User: The target is the tail terminator from Caudoviricetes.

Target sequence: MTEILLPDPAAARYLKDHLKINMAAKYPDLTYGLRLDGDWTPDAAPALVVFDDSGPVDSAMGGRLIRTRPTLRVVVWSDSLTLSGKIAAYALGQTLSRRAEGFSQILPGTGLLDARDTNNGGIMVSYTVRTRLRVTLVTEP

Starting minibinder: SYTFDVKGISVEDVDQALKNLKADPNYVISYSRKDGLTEVTISAKPGVSYDDFDAFIDRVLEALIQEFGLRYEIN

Computed backbone of the complex, before any changes:
């Protein structure tokens, strides 16, 4: 009997790390995280946060094949729609055109959506992607 | 495209196990070898739907799991 343990949900971190590596030259002041700092304000540097919105989990072949398909949401905060929009658009391009490590597949979800952040201030621009985590197939012990 | 790894199985053995699936002209399967891993990449030709590609990916994974007695590696 094979016990299958789903990995620690690292999908958001994989995408965050990918974006940090690939965007730092163009946006050197951008901060990256898995949550927005509690004291962030629009006066601070722009922030990019990756959320794991969860997704379906499938199994097949008597549980020998377990797949997770997390939807990841990228949100950019700044003091302006123009800046948040430019950063988010560039991030979307880096997400879809350069395969992040840790994924077998990244597919588009939503396009860019903007909103005011009435809690923290500033303007958010976000998008989603649908993902599959990269797997390694190994022989049974 | 869709990319995954197979540990401990050569490119030749993986390729042989997939020969019937490779006959489908809508898909290209390619390989690389690194440090005991065979990396398998599946690409669909233009016009293939996401649902059809997803089904093909599943058939590839199932074929390898069945042929070589494989499972997911637990991290």
């Amino acid at each position: 009997m094979t016990e299958i343990l789903l990995p620690d949900p690292a999908a958001a971190r994989y995408l965050k790390d990918h974006l940090k590596i690939n965007m730092a030259a163009k946006y050197p002041d951008l901060t990256y995280g898995l949550r927005l700092d509690g004291d962030w304000t629009p006066d601070a540097a722009p922030a990019l946060v990756v959320f794991d919105d969860s997704g379906p989990v499938d199994s097949a072949m008597g549980g020998r094949l377990i797949r997770t398909r997390p939807t990841l949401r990228v949100v950019v905060w700044s003091d302006s729609l123009t800046l948040s929009g430019k950063i988010a658009a560039y991030a979307l391009g880096q997400t879809l055109s350069r395969r992040a490590e840790g994924f077998s597949q990244i597919l588009p979800g939503t396009g860019l959506l903007d909103a005011r952040d009435t809690n923290n201030g500033g303007i958010m621009v976000s998008y989603t992607v649908r993902t599959r985590l990269r797997v390694t197939l190994v022989t049974e012990p | 495209s869709y990319t995954f790894d197979v540990k401990g199985i050569s490119v030749e053995d993986v390729d042989q196990a997939l020969k019937n699936l490779k006959a489908d002209p809508n898909y290209v399967i390619s390989y690389s070898r690194k440090d005991g891993l065979t990396e398998v990449t599946i690409s669909a030709k233009p016009g293939v739907s996401y649902d059809d590609f997803d089904a093909f990916i599943d058939r590839v994974l199932e074929a390898l799991i069945q042929e070589f007695g494989l499972r997911y590696e637990i991290n």

Advisor: All structures and outcomes here are computed predictions, so real binding may differ.

User: What do the binder substitutions F4M, L70V and Y72R do?

Advisor: Predicted binding is weaker, so the starting design remains the template. On the binder's fourth strand, Arg72 reaches target Leu5 and Leu6 but abandons tyrosine's packing against Leu65, Ile66 and Leu137, a patch that probably prefers an uncharged partner. Binder Met4 only grazes the target, and Val70 loses a backbone hydrogen bond to target Arg64.

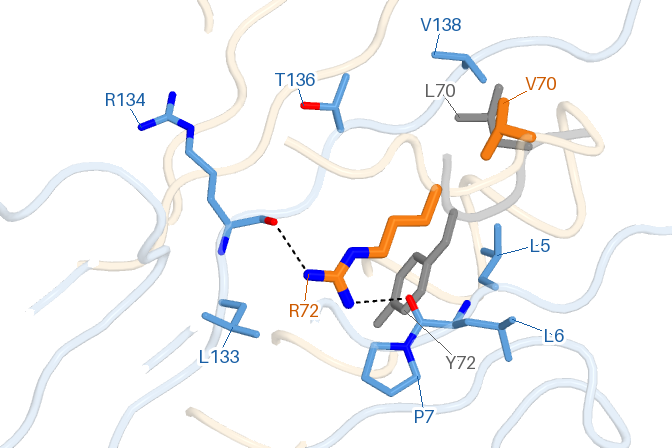
Y72R and L70V, with old side chains gray, new ones orange, and target residues including Leu5, Leu6 and Val138 blue. Here and below, any dashes link polar atoms that lie close in one sampled model; some don't hold up in repeat predictions, and the text doesn't count them.

User: What about Y2Q, F4Y and I65M?

Advisor: This mutant is predicted to bind more weakly. On the binder's first strand, Gln2 and Tyr4 add hydrogen bonds, but Thr3 loses its backbone pairing with target Ser104. On the second helix, Met65 lacks isoleucine's contacts with target Arg64 and Leu137. Either loss could contribute.

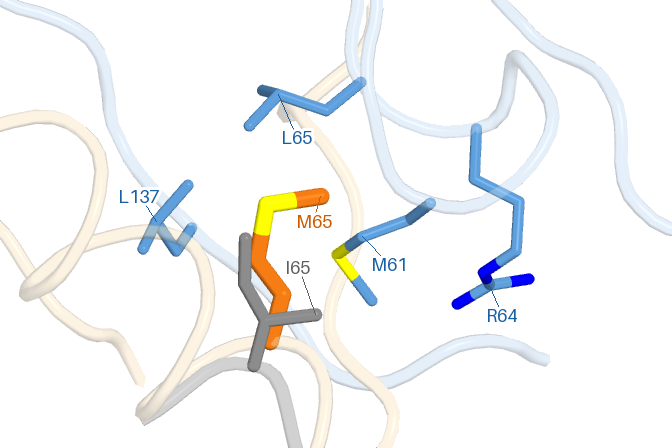
I65M beside target Met61, Arg64, Leu65 and Leu137.

User: And E62D with G69P?

Advisor: Predicted binding is much weaker, with no reliable placement of the binder. In the template, Glu62 touches target Met61, and loop residue Gly69 pairs with the backbone of target Glu140. Proline's rigid ring may not suit that loop.

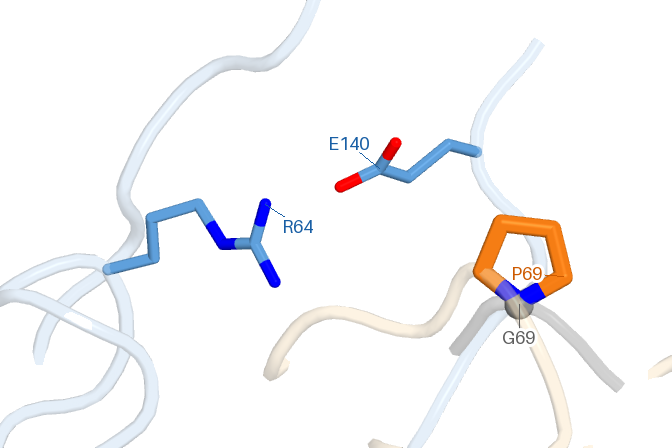
G69P with target Arg64 and Glu140.

User: How do T3V and Q66D fare?

Advisor: They strengthen predicted binding, and both enter the template. Binder Val3 trades threonine's hydrogen bond to target Arg99 for packing against Arg99, Ser104 and Arg134, keeping its backbone bonds. On the second helix, position 66 leaves target Met61 to form a salt bridge with Arg64. Either change could explain the gain.

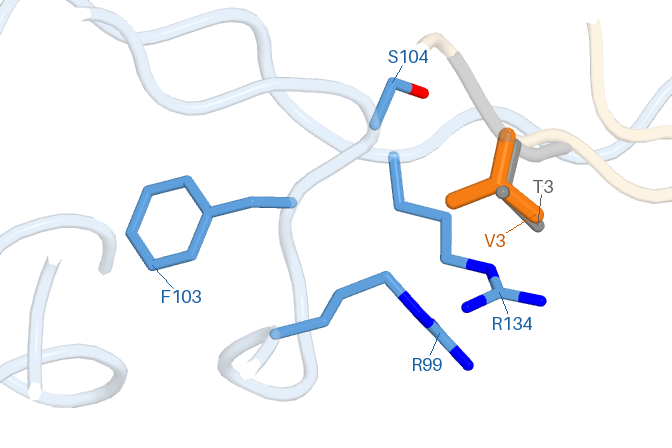
T3V among target Arg99, Ser104 and Arg134.

User: What happens with E62D and R71K?

Advisor: Binding is expected to be far weaker. Binder Asp62 exchanges target Met61 for a salt bridge with Arg67, while Lys71 loses arginine's contacts with target Arg64 and Pro141. Binder Leu61 and Ile65 also lose packing, which the new bridge apparently cannot offset.

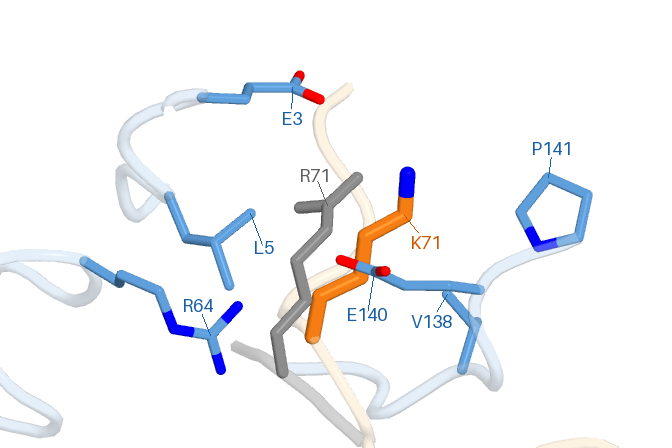
R71K near target Arg64, Val138, Glu140 and Pro141.

User: And F4G with L64F?

Advisor: Predicted binding weakens sharply. Binder Phe4 rests against target Val135 and Leu137, whereas glycine makes no lasting contact, and neighboring Val3 loosens its hold on target Ser104. Binder position 64 still meets target Leu137, so the missing ring at position 4 is the likelier cause.

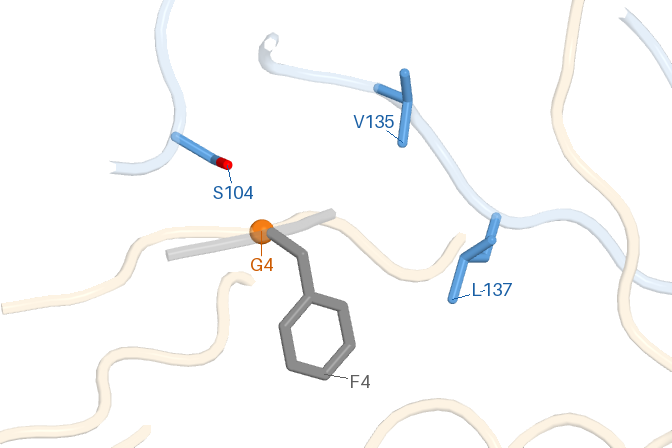
F4G with target Ser104, Val135 and Leu137.

User: What do Y2N and L61E give?

Advisor: Predicted binding is about the same, and the template stays. Binder Asn2 hydrogen-bonds to target Ser104 but loses tyrosine's contacts with Gln105 and Arg132. Binder Glu61 replaces packing against target Leu65 with salt bridges to Arg67 and Arg132. Polar gains may balance the lost packing.

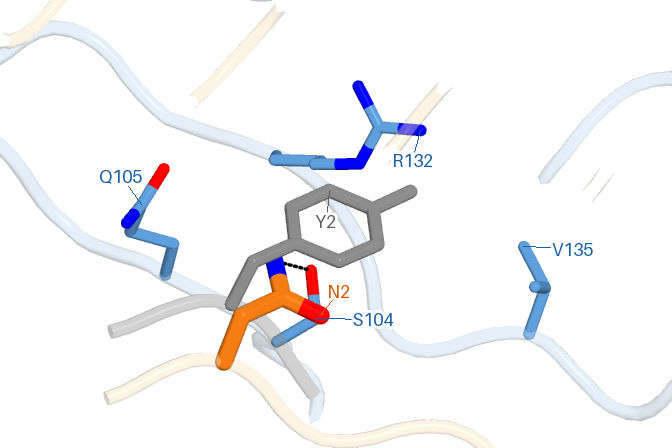
Y2N beside target Ser104, Gln105 and Arg132.

User: How about K7W and Y72V?

Advisor: Much weaker binding is predicted, and the binder's position becomes uncertain. In the template, Lys7 pairs with the backbone of target Leu137, and Tyr72 lies against target Leu5, Leu65, Ile66 and Val135. Valine may be too short for that patch, or tryptophan too bulky for its site.

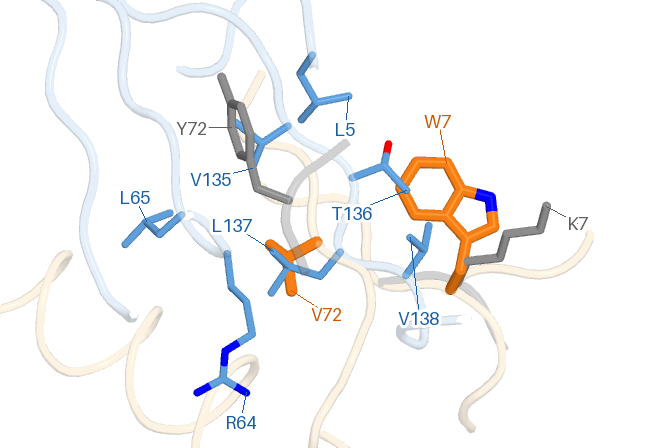
Y72V and K7W laid onto the template's pose, near target Leu65, Val135 and Leu137.

User: And E62D with G69D?

Advisor: The pair weakens predicted binding. Binder Asp62 keeps contact with target Met61, but Asp69 loses glycine's backbone bond to target Glu140. As with proline, the loop may miss glycine's flexibility, although both mutants also carry E62D.

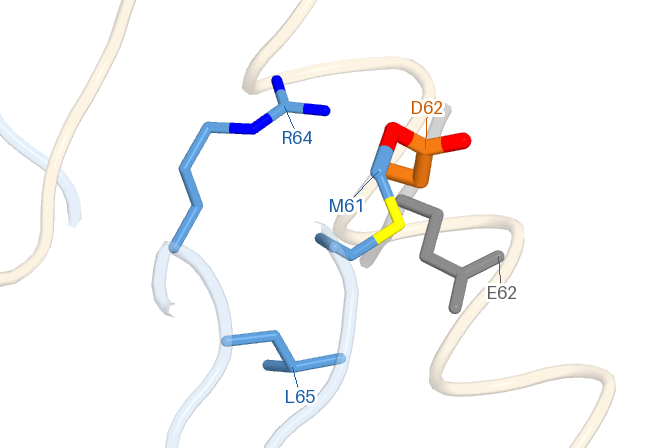
E62D with target Met61, Arg64 and Leu65.

User: What about E62D, D66E and L70F?

Advisor: Predicted binding is far weaker. Binder Asp62 pairs with target Arg67 and Phe70 adds contact with target Thr139, but the longer Glu66 loses the bridge to target Arg64. Binder Leu61 and Ile65 shed packing too, suggesting a less well seated helix.

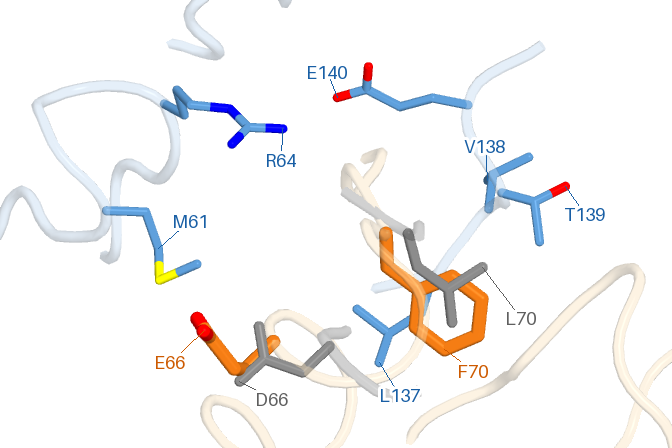
L70F and D66E near target Met61, Arg64, Leu137 and Thr139.

User: What comes of I57V and E73N?

Advisor: Predicted binding is essentially unchanged, so neither is kept. Binder Ile57 only brushes target Gln105 and Arg132, leaving little for valine to lose. Binder Asn73 preserves glutamate's backbone bond to target Thr136 and contact with Val138, so the charge seems dispensable.

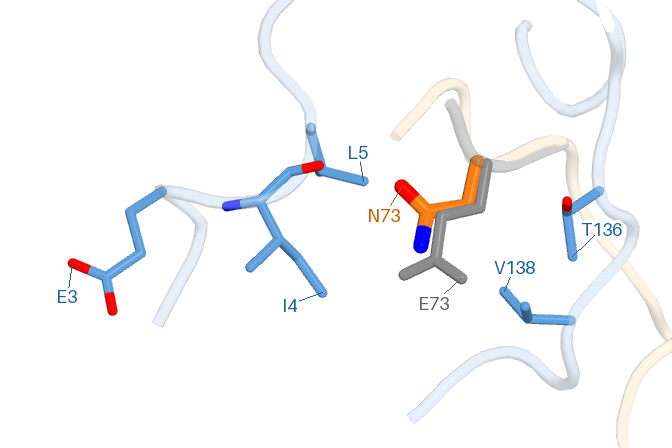
E73N beside target Thr136 and Val138.

User: And A23K, Y72M and E73Q?

Advisor: Predicted binding is stronger, and this mutant becomes the template. Binder Met72 loses tyrosine's contact with target Leu5 and hydrogen bond to Ile66, yet still covers Leu65, Ile66 and Val135. Binder Gln73 keeps the existing contacts, and Lys23 on the first helix has no lasting ones. The second helix gains packing, perhaps accommodated by flexible methionine, though no substitution is isolated.

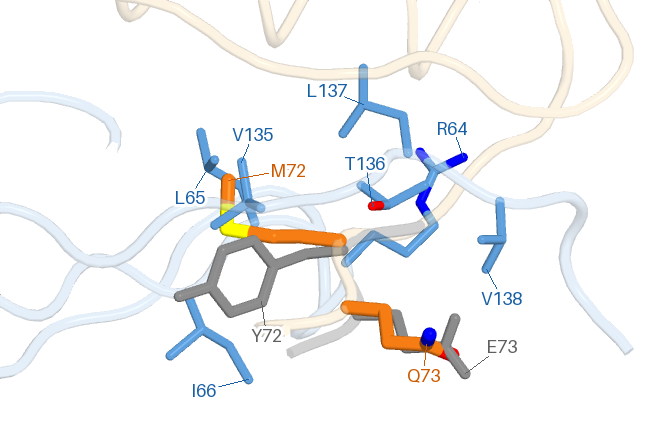
Y72M and E73Q with target Leu65, Ile66, Val135 and Thr136.

User: How do Y50L and I74V compare?

Advisor: They leave predicted binding about level, and the template stands. Binder Leu50 still meets target Leu107, and binder Val74 still meets target Leu133. Smaller hydrophobic side chains appear sufficient here.

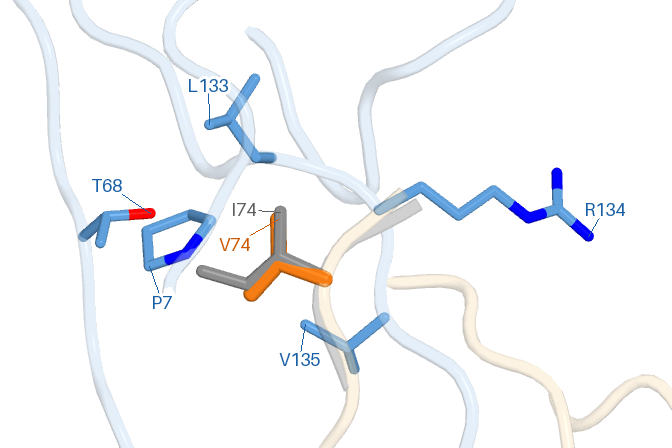
I74V near target Pro7, Leu133 and Val135.

User: What about D5L, D66Y and L70F?

Advisor: Weaker binding is predicted. Binder Leu5 keeps its backbone pairing but cannot form aspartate's salt bridge to target Arg134, and binder Glu39 loses its bridge there too. Binder Tyr66 gives up the bridge to target Arg64. These losses probably outweigh the contacts that binder Phe70 adds.

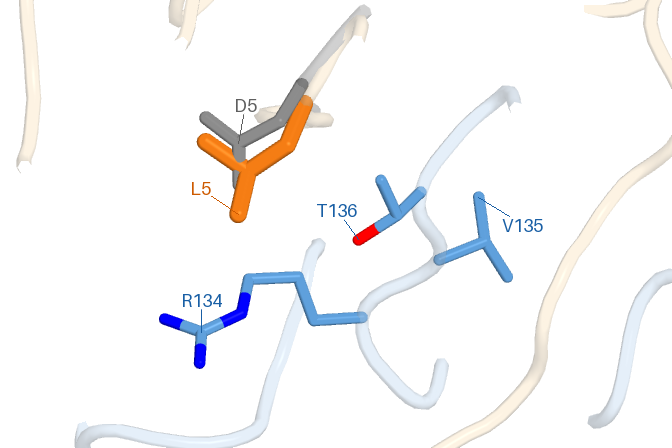
D5L beside target Arg134, Val135 and Thr136.

User: And V6P with N75M?

Advisor: Modelled binding becomes much weaker. At the binder's end, Met75 loses asparagine's hydrogen bonds to target Tyr14, Arg134 and Thr136. Binder Pro6 scarcely reaches valine's partner, target Leu137, and binder Val3 loses its backbone bonds to target Ser104, suggesting that proline distorts the strand.

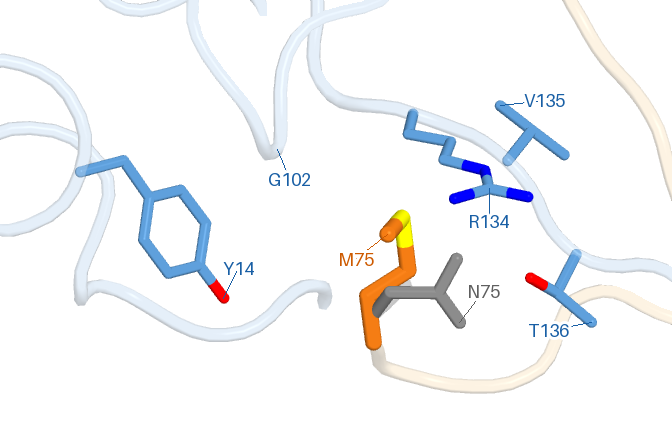
N75M with target Tyr14, Arg134 and Thr136.

User: What do S1Q, V3N and N75V do?

Advisor: They greatly weaken predicted binding. Binder Asn3 hydrogen-bonds to target Arg134 but loses valine's packing and backbone bonds to Ser104. Binder Val75 lacks all of asparagine's contacts, while position 1 stays marginal. Positions 3 and 75 are the likelier causes.

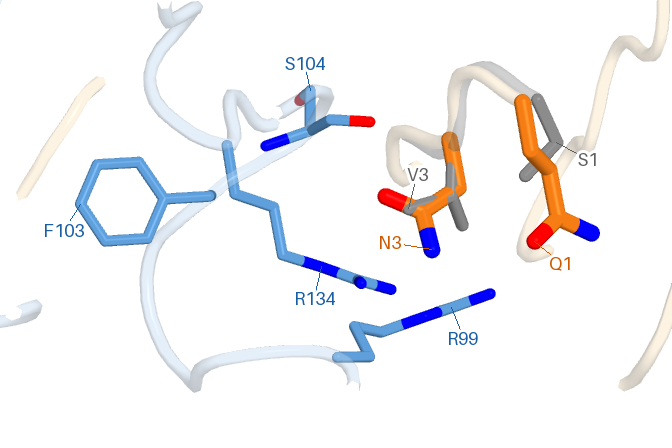
V3N and S1Q near target Arg99, Ser104 and Arg134.

User: How about E62L and I65M?

Advisor: Binding is predicted to be stronger, and both join the template. Binder Leu62 gives up a salt bridge to target Arg67 but stays against Met61 and Leu65, whose nonpolar side chains plausibly suit leucine better. Binder Met65 retains only target Leu137, which binder Met72 now also touches. I65M appears in an earlier mutant with weaker predicted binding, so its own contribution is unclear.

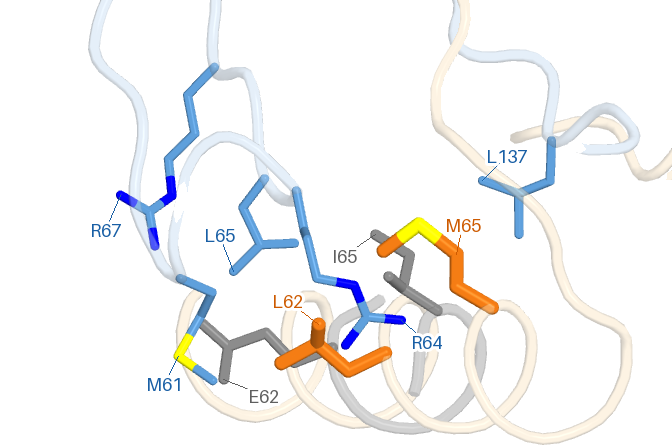
I65M and E62L with target Met61, Leu65, Arg67 and Leu137.

User: Which design is best overall, and what does this target want?

Advisor: The best carries T3V, A23K, E62L, I65M, Q66D, Y72M and E73Q. Its interface is confidently modelled, and its predicted binding is much stronger than the starting design's.

Final sequence: SYVFDVKGISVEDVDQALKNLKKDPNYVISYSRKDGLTEVTISAKPGVSYDDFDAFIDRVLLALMDEFGLRMQIN

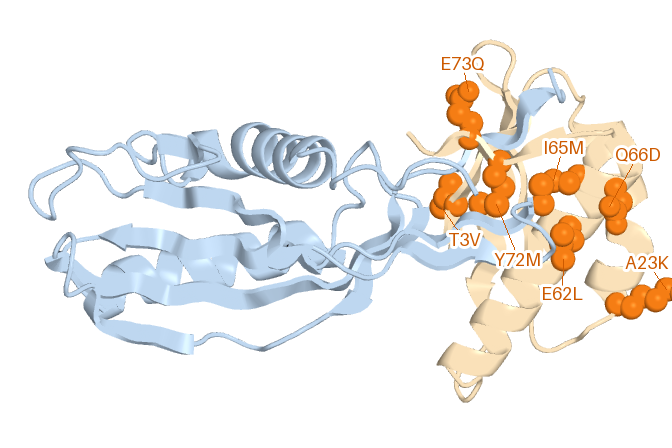
The final complex, with the target pale blue, the binder pale orange, and side chains that differ from the start as orange spheres.

The predictions favor a binder whose first and fourth strands pair with the target's backbone from Arg134 to Val138. Around that pairing, they favor hydrophobic binder side chains: Val3 against target Arg99 and Arg134, and Phe4, Leu62 and Met72 over the surface formed by target Met61, Leu65, Ile66, Val135 and Leu137. They also favor binder Asp5 and Asp66 opposite target Arg134 and Arg64, along with the binder's flexible Gly69, long Arg71 and hydrogen-bonding Asn75. Binder positions 50, 57, 73 and 74 appear to tolerate smaller residues.

In the binder, the predictions disfavor proline at 6 or 69, glycine at 4, arginine or valine at 72, aspartate at 62, and nonpolar replacements at 75. Since every mutant combines substitutions, each single-position preference remains an inference.